The target was tubulin-specific chaperone A from Acroporidae.

Target sequence: MASASDPKRQLHIKTGVLKRLSKEKVMYEKEVVDQSAKIDKMKAENKDEHDIKKQIEVLEESKIMIPDCKRRIKAAYNDLQTLVASTEADCADLVEFKNAKELLEKTVLED

Starting nanobody, numbered sequentially along the chain: QWQLVESGGGLVQAGGSLRLSCTASGFSFPILEEGWYRQTAGNEREWVAFIIKRGGIDYADSVKGRFTISRDNAKNTVYLQMNSLKPEDTAVYYCAAEAYSESPPGTFVEYWGQGTPVTVSS

The two are predicted to dock like this:
Amino acid sequence: MASASDPKRQLHIKTGVLKRLSKEKVMYEKEVVDQSAKIDKMKAENKDEHDIKKQIEVLEESKIMIPDCKRRIKAAYNDLQTLVASTEADCADLVEFKNAKELLEKTVLED
Amino acid sequence: QWQLVESGGGLVQAGGSLRLSCTASGFSFPILEEGWYRQTAGNEREWVAFIIKRGGIDYADSVKGRFTISRDNAKNTVYLQMNSLKPEDTAVYYCAAEAYSESPPGTFVEYWGQGTPVTVSS
């Protein structure tokens, strides 16, 4: 059983989950932009058709990760928000609480 | 059948270094992301680092500047170089991989290794 009696550690971990997912989404968004540009360049340079198809498959793999990141971000946001609410009375002075609250304020949920 | 096999854990003095390895085999779908997590007794797993298929990398704040993730595609192996180790880095370190699932479409499945223990003594 995870030690639910240590809200400091829970705040730290769940903040980390939301941070990770947010970083992953940004990384995949960048990969989609970069890979799209790479494919356009390959087409302009008349690169091998099979090589272009392989790169399109890579692009599609990155594209499918973005909706999944959005779903997991929403879940992690709600989970952290619940923890912040339940720990406010006892943990408001902890740096871990302040970090979690700041992250919630900075995070914009997308559809 | 799929496998994720971690190695490289052990006992090390504070300030020391270790390199963890995770070798993947037997996956039916391409791996899209790999990462390292760590777990101390009584706690949930804490994310440490990830690397996506195209090479994008990021780290948890607590390990930035000390840990480096890298991948050797020819060996299907992901590494975590851990430098300037501290006693608080003591944990079981897990390799994780995420691969696309066709059922349902638009999701992916997380795969976990068995873990490799790391102990950093003061």

Binding was never measured; all structures and outcomes described here are computational predictions.

## Round 1

Mutating phenylalanine 50 to asparagine, in the binder's CDR2, was predicted to be a strongly affinity-reducing change. The ring had rested against target Lys23, Glu24 and Met27, whereas the variant could not be placed reliably on the target. A small amide probably could not replace that broad nonpolar surface. The starting design remained the running best.

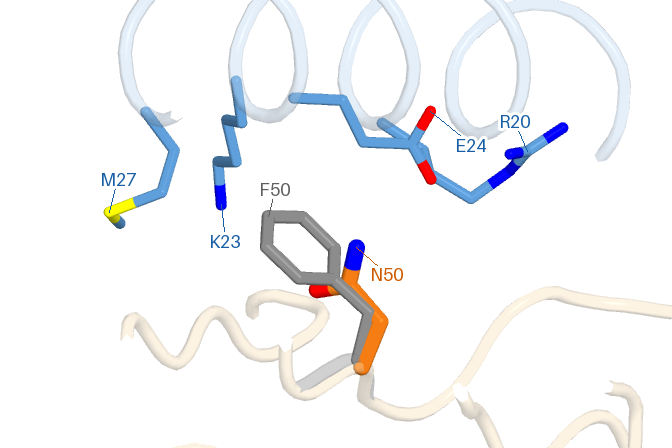
Phenylalanine 50 (gray) to asparagine (orange), overlaid on the earlier pose, with target Arg20, Lys23, Glu24 and Met27 in blue. In every panel, a dashed line is a polar contact in that particular model; the text counts only contacts that most of the models share.

## Round 2

Arginine 54 to leucine in CDR2 was expected to raise affinity for the target. Both side chains lay against target Glu31 and Val58, but arginine also brought a positive charge close to target Lys38. Leucine plausibly relieved that repulsion while suiting the nonpolar valine. This variant became the running best.

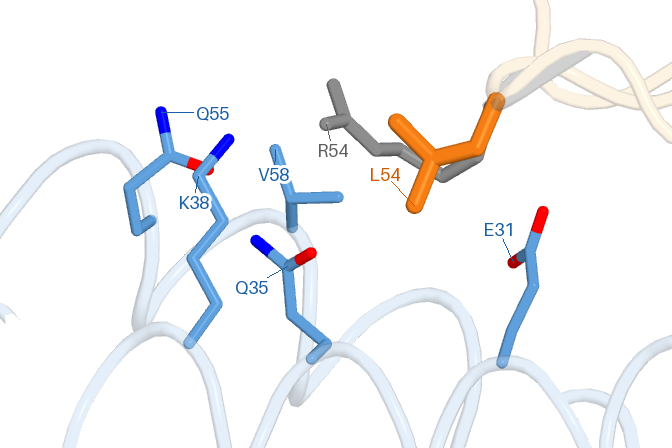
Arginine 54 to leucine, with target Glu31, Lys38 and Val58.

## Round 3

On this prediction, isoleucine 52 to tyrosine in CDR2 would make binding much weaker. Isoleucine had fitted against target Met27, Tyr28 and Glu31, and no dependable complex emerged with tyrosine. The long aromatic side chain may have been a poor match for that space. The mutation was dropped.

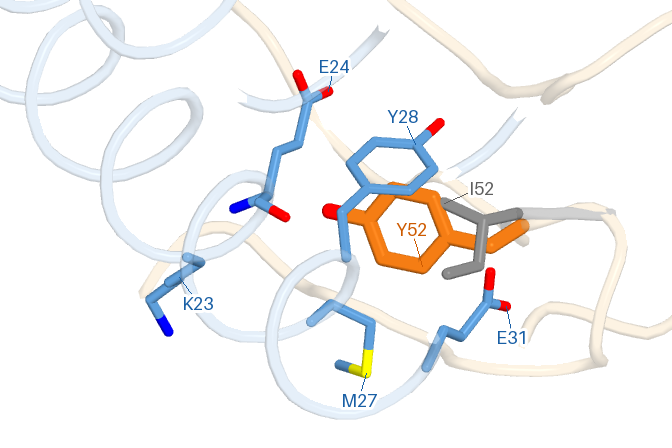
Isoleucine 52 to tyrosine, overlaid on the earlier pose, with target Met27, Tyr28 and Glu31.

## Round 4

The phenylalanine 50 to glycine variant was predicted to lose much of its affinity. In the running best, this CDR2 ring touched target Arg20, Lys23, Glu24 and Met27; without it, the binder's placement was uncertain. As with asparagine, the result suggested a need for the ring's packing surface, and phenylalanine stayed.

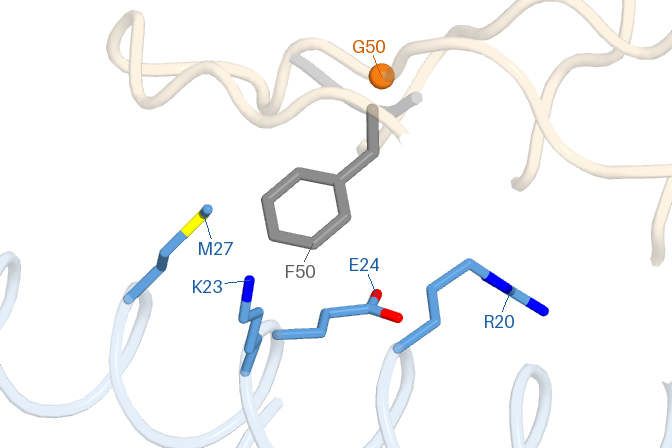
Phenylalanine 50 to glycine, with target Arg20, Lys23, Glu24 and Met27.

## Round 5

Introducing isoleucine 52 to methionine into the binder sharply lowered its modelled affinity. The variant had no reliable binding arrangement, so the fate of the contacts with target Met27, Tyr28 and Glu31 was unclear. Methionine is nonpolar but unbranched and flexible, which suggested that hydrophobicity alone was insufficient here. It was not retained.

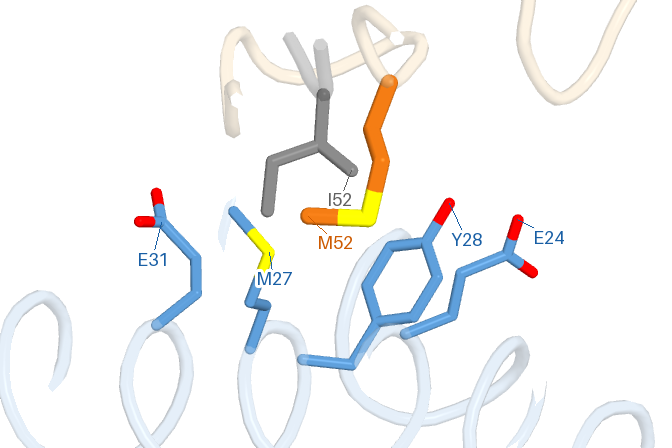
Isoleucine 52 to methionine, with target Met27, Tyr28 and Glu31.

## Round 6

Tyrosine 59 to arginine in CDR2 was predicted to make the nanobody a far looser binder than the running best. The backbone of Tyr59 had hydrogen-bonded to target Lys23, while arginine made no persistent contact with the target. Arginine offers the same backbone groups, so a local shift or an unfavorable charge near the lysine may have been responsible. Tyrosine was kept.

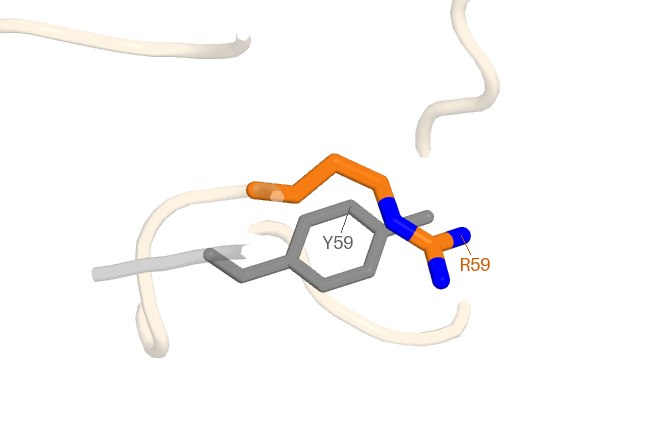
Tyrosine 59 to arginine, with no target residue near enough to be drawn.

## Round 7

Isoleucine 52 to leucine in CDR2, paired with tyrosine 100 to asparagine in CDR3, was computed to be a strongly affinity-reducing change. Binder Ile52 had contacted target Met27, Tyr28 and Glu31, and binder Tyr100 had leaned on target Ile64. The double variant could not be positioned with confidence. Altered branching at 52, loss of the ring at 100, or both could have mattered, and neither mutation went forward.

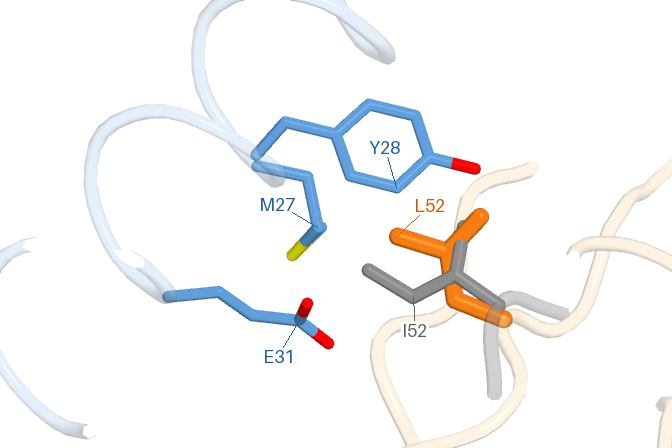
Isoleucine 52 to leucine, overlaid on the earlier pose, with target Met27, Tyr28 and Glu31.

## Round 8

Glutamate 98 to arginine and tyrosine 100 to phenylalanine, both in CDR3, were together expected to raise affinity. Glutamate had formed a salt bridge with target Arg72 but sat near the target's acidic Glu24 and Asp68. Arginine gave up that bridge and those repulsions, and instead faced like charges at target Arg20 and Arg72. Phenylalanine preserved the contact with target Ile64.

The charge reversal may have been favorable on balance, or the less polar ring may have suited isoleucine better. The two effects were not separated, and both mutations entered the running best.

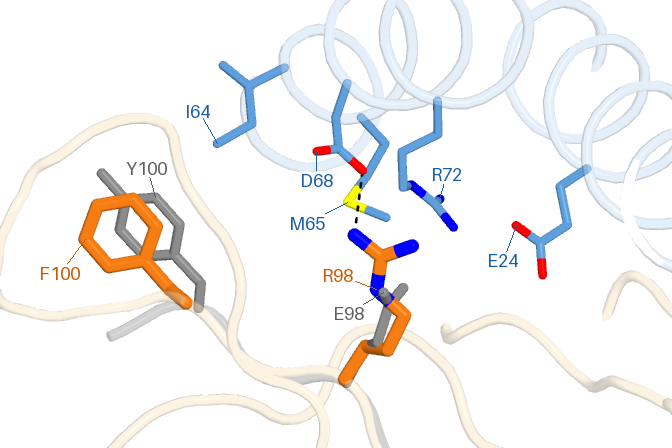
Glutamate 98 to arginine and tyrosine 100 to phenylalanine, with target Glu24, Ile64, Asp68 and Arg72.

## Round 9

Glutamate 33 to tryptophan in CDR1, with leucine 54 to arginine in CDR2, would make binding much weaker, according to the prediction. Tryptophan replaced a like-charge approach to target Glu24 with a hydrogen bond but lost the bond to target Tyr28. Arginine still touched target Glu31 and Val58.

Elsewhere, contacts formed with target Arg9 and Glu61, but binder Tyr37 lost its packing against target Arg20, as did binder Trp47 and Phe50 against target Lys23. The bulky indole may have displaced this face, although the pair also undid the favorable mutation of round 2. Both were discarded.

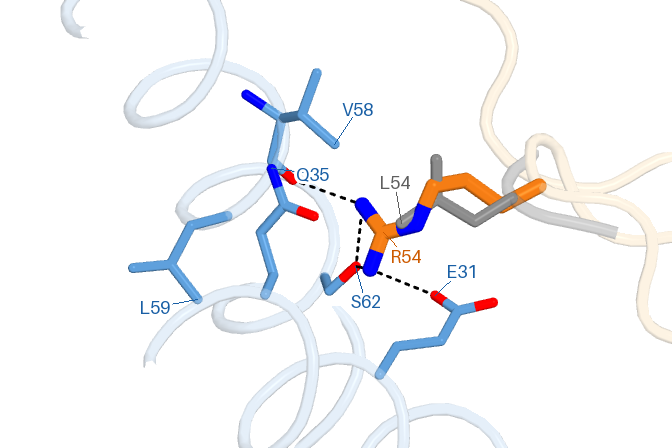
Leucine 54 to arginine, with target Glu31, Gln35 and Val58.

## Round 10

The CDR2 variant carrying phenylalanine 50 to tyrosine and isoleucine 52 to glutamate was predicted to lose a great deal of affinity. The original pair had covered target Lys23, Glu24, Met27, Tyr28 and Glu31, and the variant yielded no trustworthy complex. Burying a hydroxyl or adding an acid near the target's glutamates could each have been costly. The running best was unchanged.

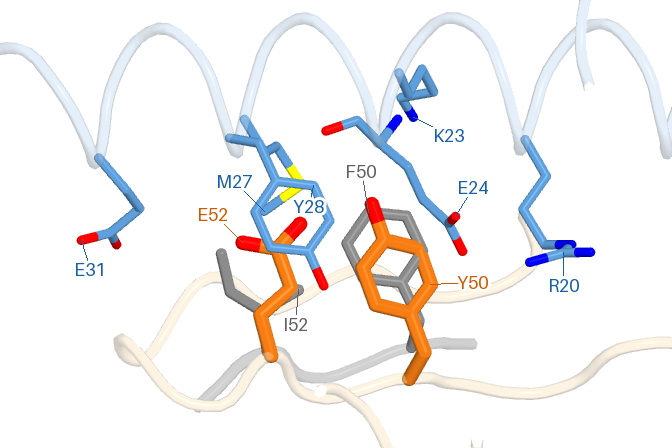
Phenylalanine 50 to tyrosine and isoleucine 52 to glutamate, with target Lys23, Glu24, Met27, Tyr28 and Glu31.

## Round 11

Introducing leucine 32 to phenylalanine in CDR1 and isoleucine 52 to phenylalanine in CDR2 greatly lowered computed affinity. Binder Phe32 still met target Glu61 and Met65 but lacked the backbone hydrogen bond to target Tyr28. Binder Phe52 stayed against target Met27 and Tyr28 while exchanging Glu31 for Glu24. Binder Trp47 and Phe50 also parted from target Lys23 and Met27, respectively, consistent with crowding by the larger rings. Neither mutation was kept.

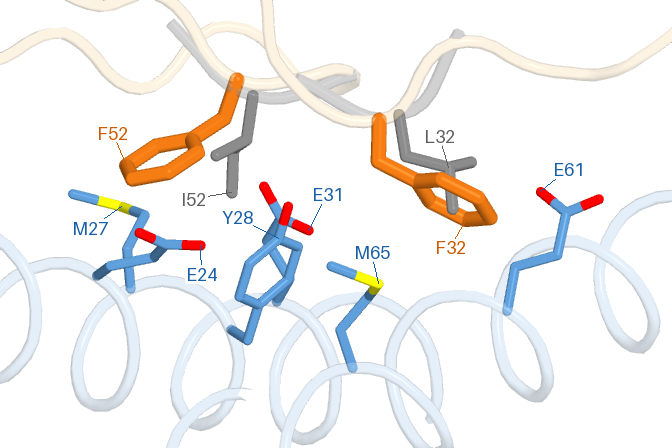
Leucine 32 and isoleucine 52 each to phenylalanine, with target Met27, Tyr28, Glu61 and Met65.

## Round 12

Proline 30 to histidine in CDR1, with arginine 98 to glutamine in CDR3, was predicted to give a much looser binder. Histidine hydrogen-bonded to target Glu61, which proline had only grazed, and glutamine replaced the repulsion from target Arg72 with a hydrogen bond. However, binder Tyr37 lost both its hydrogen bond and its packing with target Arg20, and binder Trp47 left target Lys23. These framework losses may have outweighed the new bonds, and the pair was set aside.

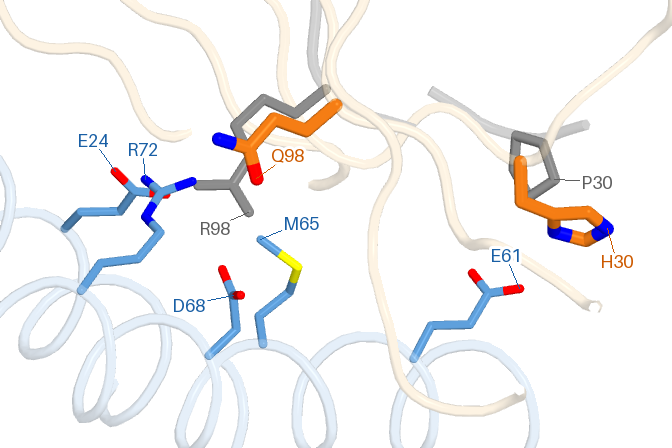
Proline 30 to histidine and arginine 98 to glutamine, with target Glu24, Glu61, Asp68 and Arg72.

## Round 13

Isoleucine 52 to threonine with lysine 53 to arginine, both in CDR2, was modelled as an affinity-enhancing change. Threonine lost contact with target Met27 but remained against Tyr28 and Glu31, adding a hydrogen bond to the latter. Arginine maintained the salt bridge to target Glu61, while binder Leu32 lost its backbone bond to target Tyr28.

Like isoleucine, threonine branches at the beta carbon, so it may have preserved the fit while supplying a useful hydroxyl. Neither mutation was tested alone, and both joined the running best.

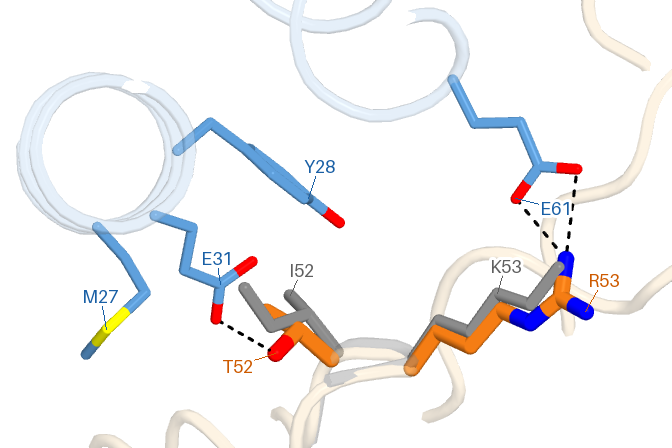
Isoleucine 52 to threonine and lysine 53 to arginine, with target Met27, Tyr28, Glu31 and Glu61.

## Round 14

Glycine 56 to lysine in CDR2 and phenylalanine 108 to leucine in CDR3 were jointly expected to lower affinity. Lysine settled against target Met27 and Glu31, which glycine had scarcely reached, and formed a salt bridge with target Asp34. Leucine retained target Met65 and Asp68 but no longer reached Ile64.

Among other shifts, binder Glu46 lost its hydrogen bond to target His12, binder Trp47 and Phe50 left target Lys23, and binder Glu44 approached the like-charged target Asp79. The gains apparently did not cover these costs, and both mutations were dropped.

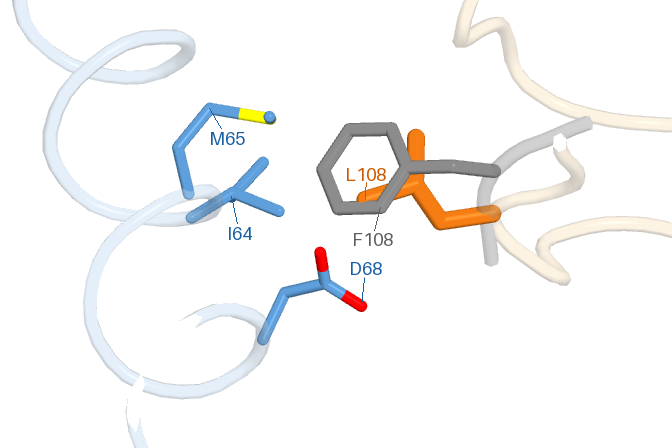
Phenylalanine 108 to leucine, with target Ile64, Met65 and Asp68.

## Round 15

On this prediction, glycine 56 to leucine in CDR2 with glutamate 102 to aspartate in CDR3 would make binding far weaker. Leucine added packing against target Met27 and Glu31, neither acid at 102 engaged the target consistently, and binder Phe50 lost contact with target Lys23. These modest changes did not explain so large a decline. The running best stood.

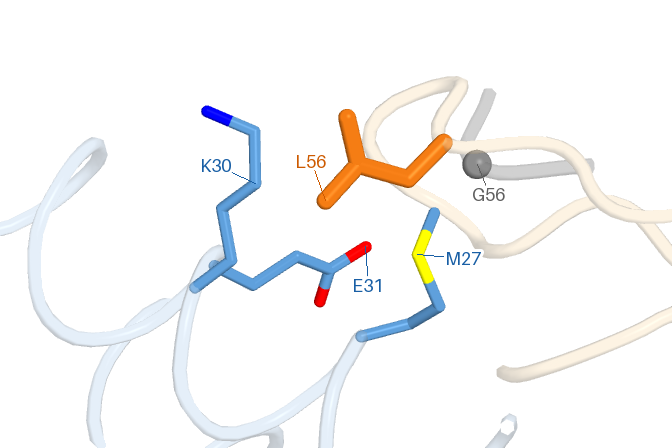
Glycine 56 to leucine, with target Met27, Lys30 and Glu31.

## Round 16

The leucine 54 to asparagine variant in CDR2 was predicted to lose affinity. Asparagine kept the contact with target Glu31 but not with Val58, although a backbone hydrogen bond appeared between binder Gly42 and target Ser5. Together with round 2, this suggested a preference for a nonpolar side chain beside the valine. Leucine was retained.

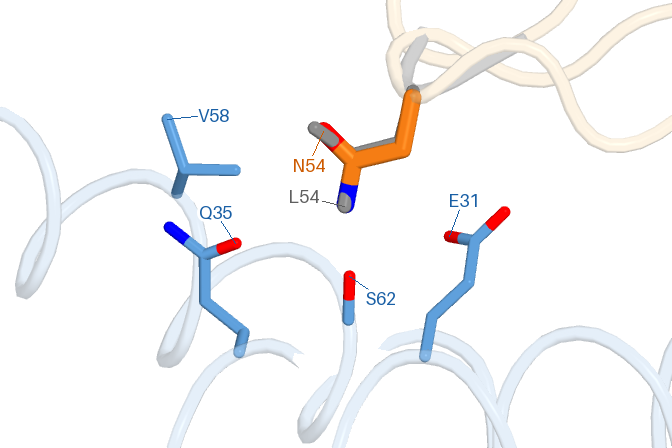
Leucine 54 to asparagine, with target Glu31, Gln35 and Val58.

## The resulting design

The best design overall came from round 13: QWQLVESGGGLVQAGGSLRLSCTASGFSFPILEEGWYRQTAGNEREWVAFITRLGGIDYADSVKGRFTISRDNAKNTVYLQMNSLKPEDTAVYYCAARAFSESPPGTFVEYWGQGTPVTVSS

It was predicted to bind far better than the starting nanobody and carried arginine 54 to leucine, glutamate 98 to arginine, tyrosine 100 to phenylalanine, isoleucine 52 to threonine and lysine 53 to arginine. In its confidently modelled interface, binder Arg98 formed salt bridges with target Glu24 and Asp68, although it remained near target Arg20 and Arg72.

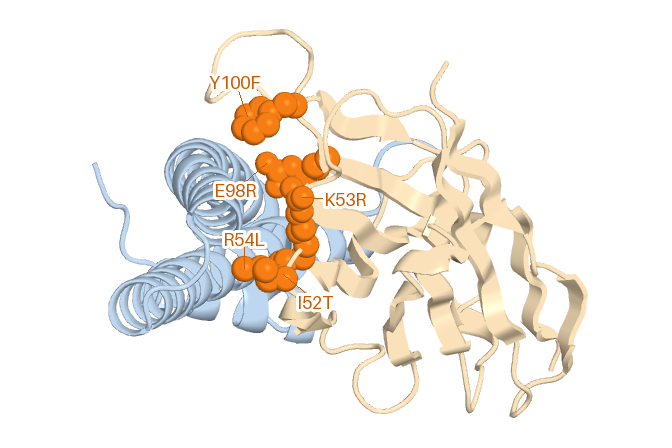
The whole final complex, with the target in pale blue, the binder in pale orange and the mutated side chains as orange spheres.

## What the predictions favored

On this largely helical site, the predictions favored a close fit between CDR2 and the target stretch from Lys23 to Glu31. That meant phenylalanine at binder position 50, a compact beta-branched residue at 52 and leucine at 54, with a basic residue at 53 facing target Glu61. In CDR3, the preferred combination placed arginine at 98 near the target's acids and aromatic rings at 100 and 108 against target Ile64.

The predictions also favored preserving binder Tyr59 and the contacts of binder Tyr37, Trp47 and Phe50 with target Arg20 and Lys23. Binder Glu44, Glu46, Asp58, Asp61 and Glu110 paired with basic target residues, although none was varied.

The changes to avoid were small residues at 50, long or aromatic ones at 52, arginine or asparagine at 54, and arginine at 59. Larger residues at 30, 32, 33 and 56 also fared poorly, but were tested only alongside other mutations. New local contacts repeatedly failed to improve predicted binding when packing around target Arg20 or Lys23 was lost.